Scientist: The target is a helix-turn-helix domain containing protein: MKADRPRRARQLGSEQVEQLIADYQSGATVYELGDRFGIERRTVSNILHRHGVPMRRRGLSPEQVDDAIHLYKLGWSLARVGDHFGVNHTTVLNKLRERGIPTRDSHGRPRVEAGGTR

The starting nanobody, numbered sequentially like the target, is: EVKLVESGGGLVQPGGSLRLSCAASGGDLYFNGMGWYRQTPGKQRDLVADISLSGRTKYGDSVKGRFTISRDNTKNTVYLQMNSLKPEDTAVYYCARKNPRPGDDDERDYDYWGQGTQVTVSS

In silico complex, binder last:
């Protein structure tokens, strides 16, 4: 029985936050925690971030690297590819370099070479 | 919003063939992997086939050698060619778009699903 429905508070109490963090570190997903604690998954992520809990990173799978290269060759920017897969553009860049794929200069895309990857 | 519409299902005799189509609207499918799943009553959805954006394919063990997934970039459409159909292939077949961001914030492997099309294999 969950009698915690009286939890009309604007936010979770400190004990609930501790339990949420412990559950996350034990492998629960942000979706499961959202359902479990009656909050949006975005709020779960915000709580974890505010408490310095590192989010589990997945990076790009080998299949996703192949797909990222495909999108890049179709003309997508590194930033657009990164946004598509939910990774930083530098992750995409590193994977392209690892695979020997030449990156475009600012010819078709304005990229500041002084701050870029040269 | 992406909408996926399956077609090509129906009743077919054992040993027959069907070709399922999955057309998308409301967004480009060419930038995502796609898959076909099937579900029989009382069971979970099972992978039938998927195809990545770059053309890599994967098949469920029970359909290898009989089913072929493909995509047509000019038609924004994914196909499932089903040959040598058996009664156990009877199911509702669903087209799905691969989630490009599976991770802690969204662990779903597929983010959009079609309504399904019935395939019935019986004599």
């Amino acid at each position: 029985m969950k009698a915690d429905r009286p939890r009309r508070a604007r936010q979770l109490g400190s004990e609930q936050v501790e339990q949420l963090i412990a559950d996350y570190q034990s492998g629960a997903t942000v979706y499961e925690l959202g359902d479990r604690f009656g909050i949006e998954r975005r709020t779960v992520s915000n709580i974890l971030h505010r408490h310095g809990v590192p989010m589990r990173r997945r990076g790009l799978s080998p299949e996703q690297v192949d797909d990222a290269i495909h999108l890049y060759k179709l003309g997508w920017s590194l930033a657009r590819v990164g946004d598509h897969f939910g990774v930083n553009h530098t992750t995409v860049l590193n994977k392209l370099r690892e695979r020997g794929i030449p990156t475009r200069d600012s010819h078709g895309r304005p990229r500041v070479e002084a701050g870029g990857t040269r | 919003e992406v909408k996926l519409v399956e077609s090509g299902g129906g009743l077919v005799q054992p040993g027959g063939s069907l070709r399922l189509s999955c057309a998308a609207s409301g967004g480009d499918l060419y930038f995502n992997g796609m898959g076909w799943y099937r579900q029989t009553p009382g069971k979970q959805r099972d992978l039938v086939a998927d195809i990545s954006l770059s053309g890599r394919t994967k098949y469920g063990d029970s359909v290898k050698g009989r089913f072929t997934i493909s995509r047509d970039n000019t038609k924004n459409t994914v196909y499932l060619q089903m040959n040598s159909l058996k009664p156990e292939d009877t199911a509702v077949y669903y087209c799905a778009r691969k989630n490009p961001r599976p991770g802690d914030d969204d662990e779903r492997d597929y983010d959009y699903w079609g309504q399904g099309t019935q395939v019935t294999v019986s004599s």

Colleague: All structures and mutation effects here are computed predictions, not measurements.

Scientist: As a first step, what's L53→F/S54→Y, in the binder's CDR2, likely to do to binding?

Colleague: Diminish it, the prediction says. In the starting design, our reference, L53 rests against target D67, H70 and L71, while S54 hydrogen-bonds to D67. The variant has no reliable pose; two aromatic rings may crowd this helix.

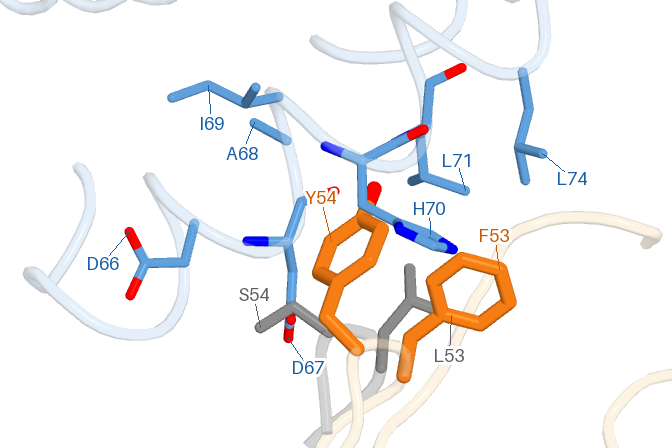
L53→F/S54→Y laid onto the earlier pose near target D67, H70 and L71, with old side chains gray, new ones orange and target residues blue. These views use one predicted model apiece and draw its polar contacts as dashes; the discussion ignores those that don't recur across predictions.

Scientist: Suppose someone swaps in N32→Q/S52→H, in CDR1 and CDR2. Is that an upgrade?

Colleague: No, a predicted downgrade. Binder N32 only grazes target H84, and S52 sits against target E63. Both replacements are larger, but without a trustworthy pose the cause stays unclear.

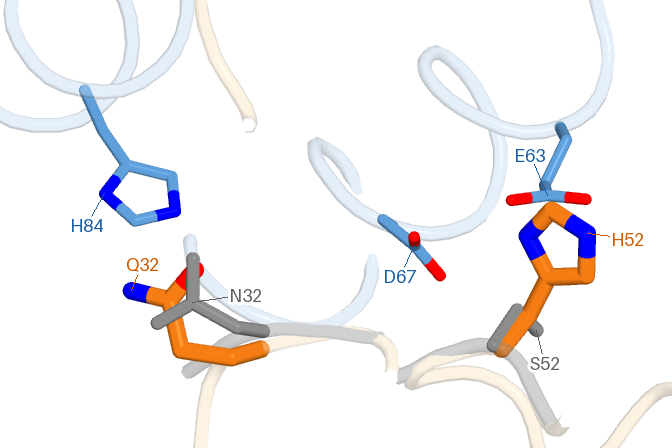
N32→Q/S52→H laid onto the earlier pose near target E63, D67 and H84.

Scientist: Should G103→Q/D105→K, in CDR3, go into affinity maturation?

Colleague: Yes; it is predicted to boost binding and becomes the reference. The pose shifts, position 103 brushes target G27 and R56 instead of R58, and 105 loses its faint contacts. That hardly explains the gain, though replacing an acid with lysine may suit this largely acidic site.

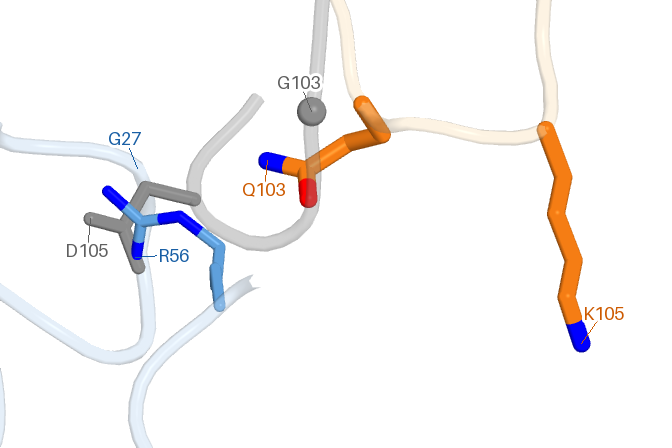
G103→Q/D105→K near target G27 and R56, with the old binder laid onto the new pose.

Scientist: Would you expect R101→G/P102→E to help the binder engage?

Colleague: No, I'd expect it to hinder engagement. In CDR3, R101 forms salt bridges with target E32 and D83 and lies against F85 and G86. Glycine offers only a backbone hydrogen bond to target R58, a bond P102 makes in the reference. E102 makes little contact, and the shifted binder loses L53's bond to target D67, despite some new contacts elsewhere.

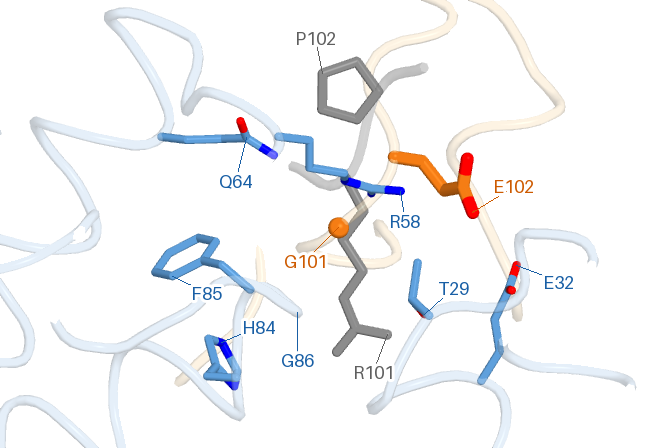
R101→G/P102→E near target E32, R58, F85 and G86.

Scientist: Does S52→Y/R101→N strengthen the binder's hold?

Colleague: No, modelled binding gets weaker. The pose moves, with Y52 still against target E63, but N101 merely skims target F85. Short, neutral asparagine cannot reproduce arginine's salt bridges, which plausibly contributes.

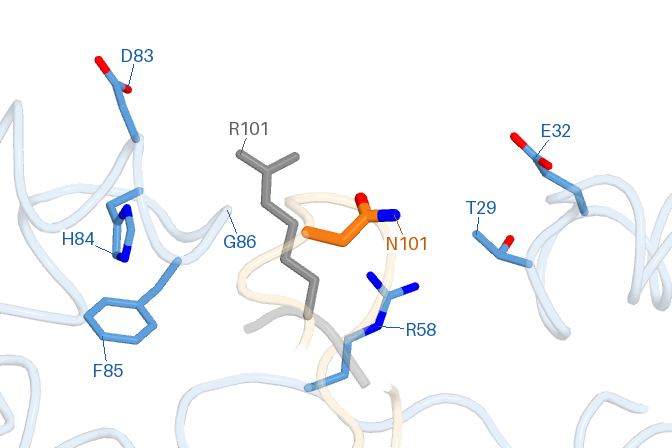
R101→N near target E32, D83 and F85.

Scientist: Should Q103→G/D104→G count as a gain-of-binding variant?

Colleague: No, it loses predicted binding. Binder D104 gives up its packing against target R57, and both glycines make only glancing contacts in a shifted pose. A new hydrogen bond from binder S52 to target D67 apparently doesn't compensate.

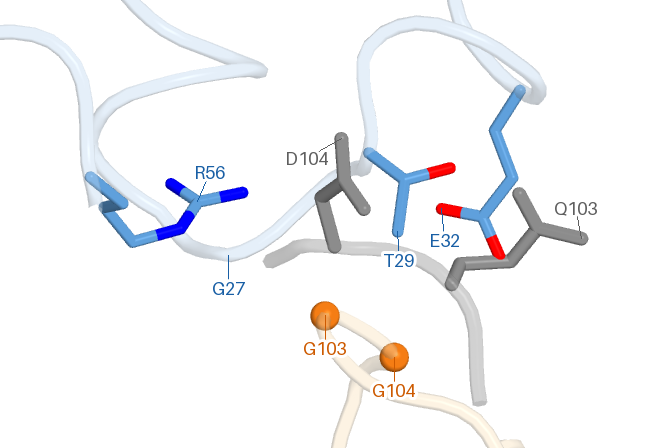
Q103→G/D104→G near target G27, T29 and R56, with the old binder laid onto the new pose.

Scientist: What's R101→G/Q103→G likely to do?

Colleague: Greatly diminish predicted binding, leaving no dependable pose. Arginine's salt bridges to target E32 and D83 become impossible, and two glycines may also loosen CDR3.

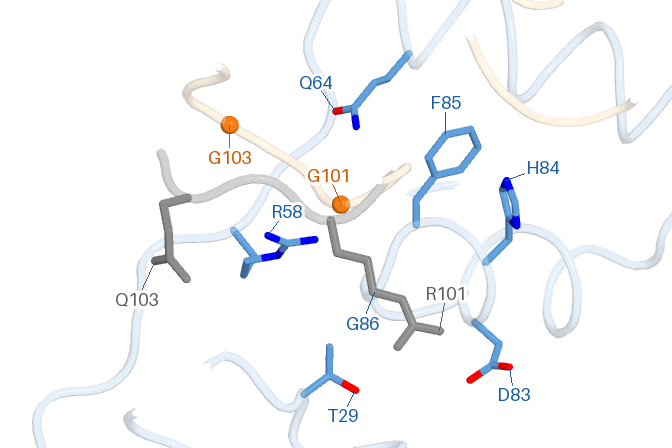
R101→G/Q103→G laid onto the earlier pose near target Q64, D83 and F85.

Scientist: Would swapping in P100→S/R101→Y be an upgrade?

Colleague: No, a computed downgrade, with no convincing placement. In the reference, P100 nestles against target H84 and F85, and its backbone bonds to Q64. Serine lacks proline's rigidity and tyrosine lacks arginine's charge; either could matter.

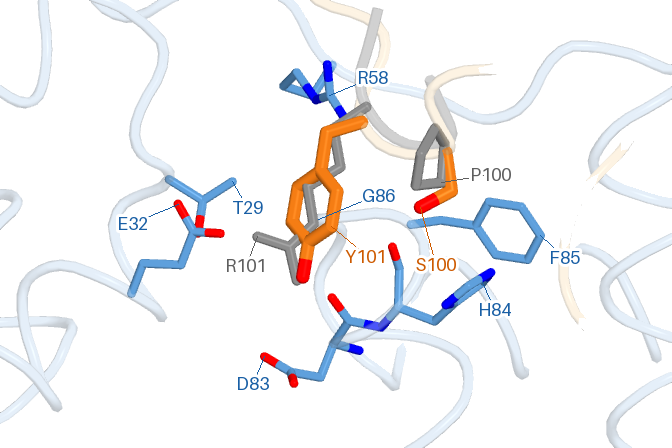
P100→S/R101→Y laid onto the earlier pose near target D83, H84 and F85.

Scientist: Does S54→A/P102→R belong in affinity maturation?

Colleague: Yes; predicted binding improves, making this the reference. A54 loses serine's side-chain bond to target D67 and its contact with H70, but keeps the backbone bond. R102 trades proline's bond to target R58 for light contacts. The benefit may lie in the shifted pose, where binder S52 hydrogen-bonds to target D67, and binder Q103 to target G59 and Q64.

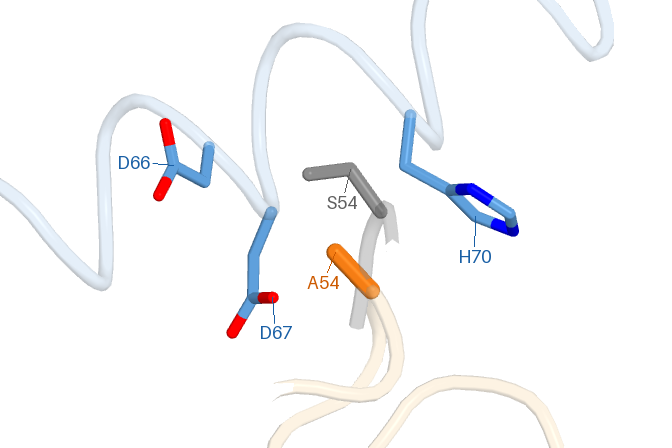
S54→A near target D66, D67 and H70.

Scientist: Would you expect A54→G/P100→K to help engagement?

Colleague: No, it is predicted to hinder it severely, and no pose is credible. The mutations remove a methyl beside target D66 and the ring against target H84 and F85, possibly making both binder loops too flexible.

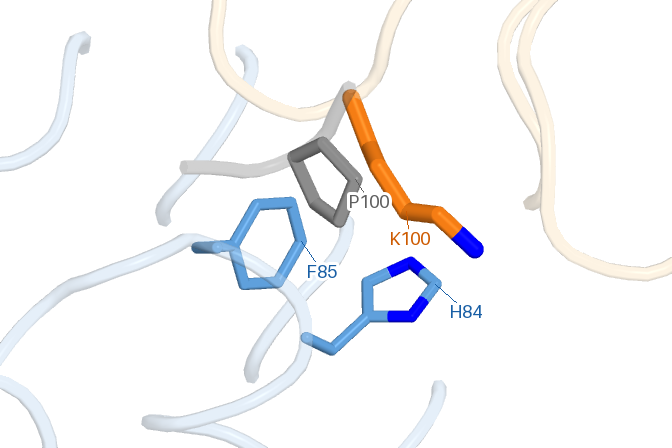
P100→K near target H84 and F85.

Scientist: Does A54→S/R101→G tighten the hold?

Colleague: No, computed binding weakens. S54 regains its side-chain bond to target D67, but G101 exchanges the target D83 salt bridge and F85 and G86 packing for a backbone bond to R58. That exchange is the likelier cost.

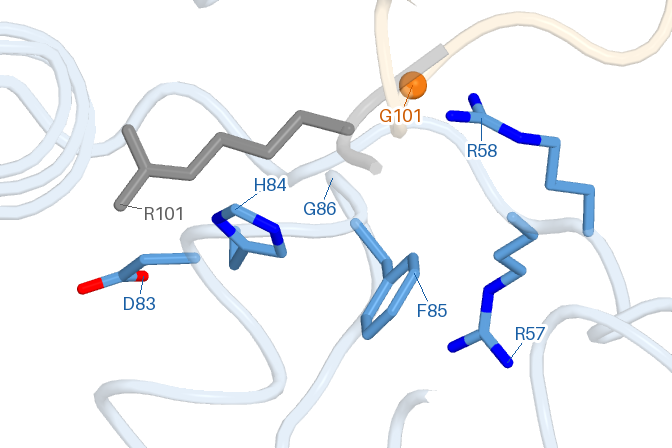
R101→G near target R58, D83, F85 and G86.

Scientist: Is D104→H a gain-of-binding variant?

Colleague: No, it is predicted to be neutral, so the reference stands. Neither residue contacts the target consistently from this CDR3 position, which may explain the indifference.

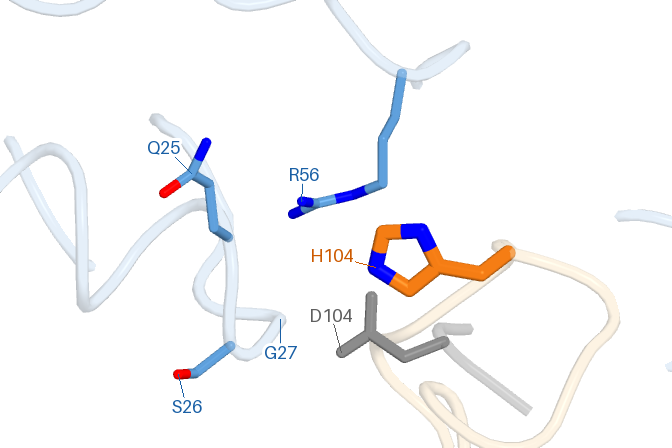
D104→H near target S26, G27 and R56.

Scientist: What's R101→G/Q103→G likely to do on the present reference?

Colleague: Diminish modelled binding. Besides R101's grip on target D83, it removes Q103's hydrogen bonds to target G59 and Q64. The binder resettles with new backbone bonds to target R58 and Q64, seemingly an inadequate substitute.

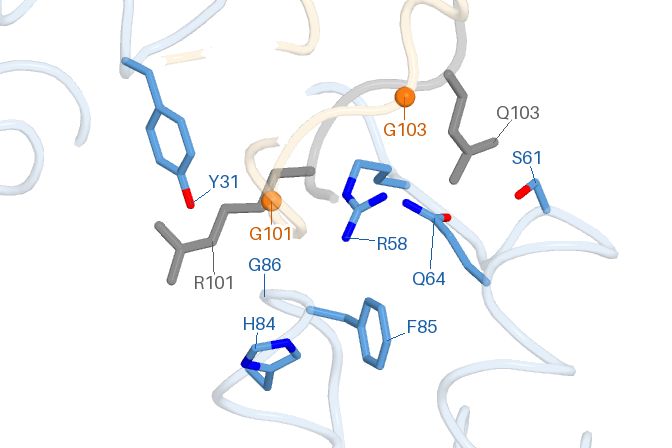
R101→G/Q103→G near target R58, Q64 and F85.

Scientist: Suppose L53→K goes in. An upgrade?

Colleague: No, a predicted downgrade. Lysine keeps leucine's backbone bond to target D67 and its packing with D67, H70 and L71, so lost contacts don't explain it. Partly burying a charge beside target L71 may be costly.

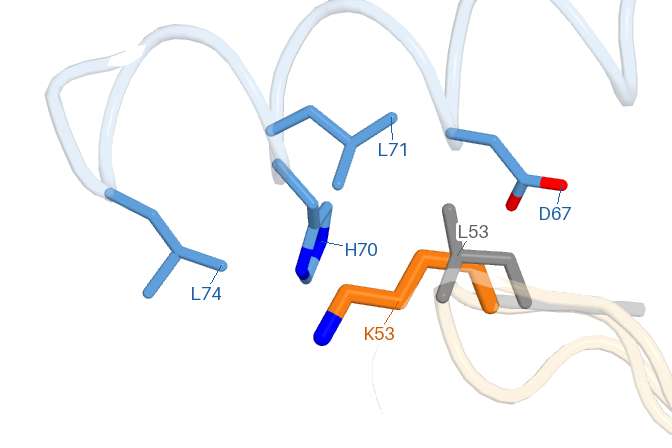
L53→K near target D67, H70 and L71.

Scientist: Should F31→L/A54→S go into affinity maturation?

Colleague: It's optional; predicted binding is about the same, and the reference stays. In CDR1, L31 retains packing with target W76 and the backbone bond to H84, but loses L71. S54 adds a bond to target D67 while binder L53 loses one, so the changes may offset each other.

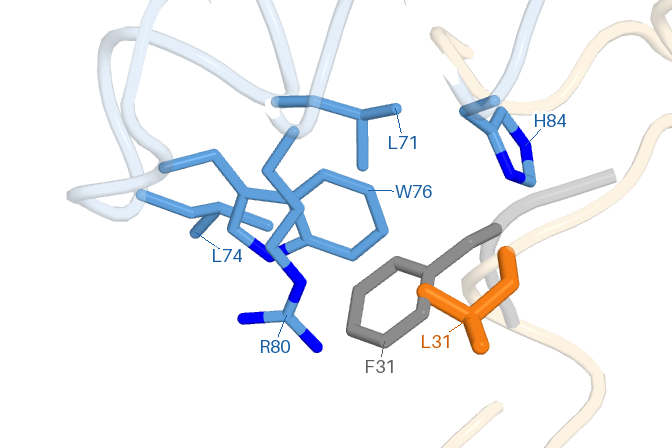
F31→L near target L71, W76 and H84.

Scientist: Would you expect R101→G/R102→E to help the binder engage?

Colleague: No, modelled engagement is far weaker. In a shifted pose, E102 forms a salt bridge with target R41, but R101's bridge to target D83 and binder S52's bond to target D67 disappear. Losing two positive charges and adding an acid probably suits this site poorly.

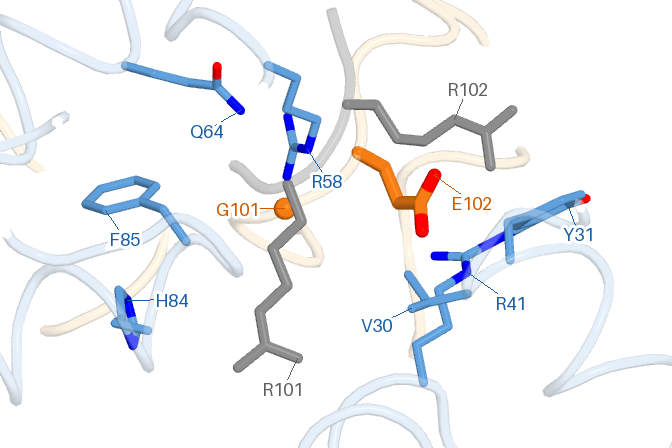
R101→G/R102→E near target R41, R58 and F85.

Scientist: Does D104→G strengthen how the binder holds onto the target?

Colleague: Yes, it strengthens predicted binding and becomes the reference. Where aspartate has no lasting contact, glycine's backbone hydrogen-bonds to target E32. The pose shifts, binder K105 forms a salt bridge with target E63, and binder R56 and Q103 meet target P62 and S61, respectively. Since histidine also removes the charge without benefit, glycine's size or flexibility probably matters. The loss in the earlier step pairing it with Q103→G suggests that its effect depends on the surrounding loop.

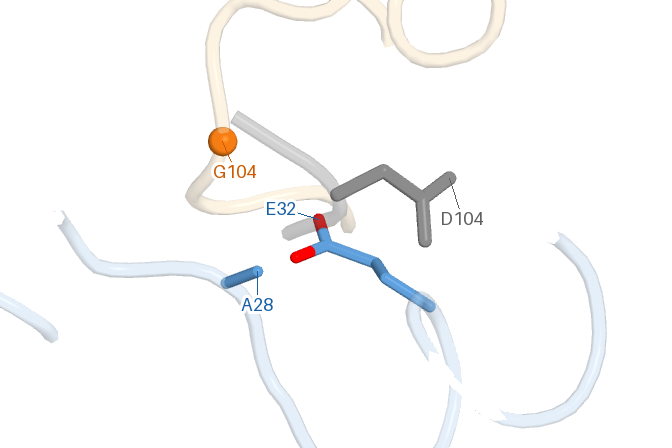
D104→G near target A28 and E32, with the old binder laid onto the new pose.

Scientist: Which design ranks best overall?

Colleague: It carries S54→A/P102→R/G103→Q/D104→G/D105→K and ranks far above the start, with a moderately confident predicted interface: EVKLVESGGGLVQPGGSLRLSCAASGGDLYFNGMGWYRQTPGKQRDLVADISLAGRTKYGDSVKGRFTISRDNTKNTVYLQMNSLKPEDTAVYYCARKNPRRQGKDERDYDYWGQGTQVTVSS

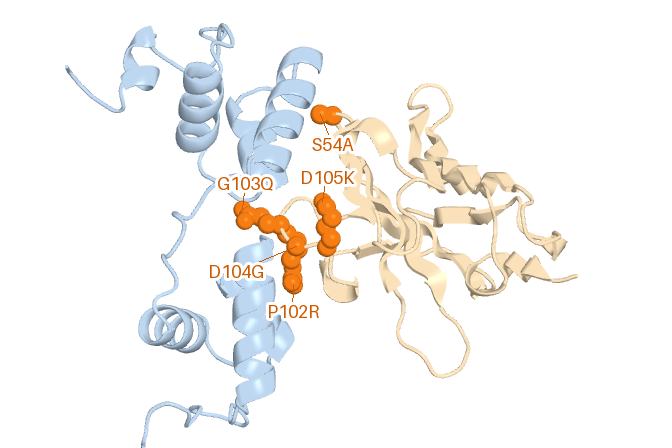
The final complex, with the target pale blue, the binder pale orange and side chains that differ from the start as orange spheres.

Scientist: What does this target want from a binder?

Colleague: The predictions favor a hydrophobic residue at 31 against target W76, leucine at 53 against target H70 and L71, and small side chains at 52 and 54 beside target D67. In CDR3, they favor P100 against target H84 and F85, R101 reaching target D83, Q103 bonding to target G59 and Q64, and glycine at 104. Binder R56, R102 and K105 supply positive charges for target D66, D35 and E63, respectively. The predictions disfavor lysine at 53 and, judging only from paired mutations, bulky rings at 52 to 54, glutamate at 102, and replacing P100 or R101.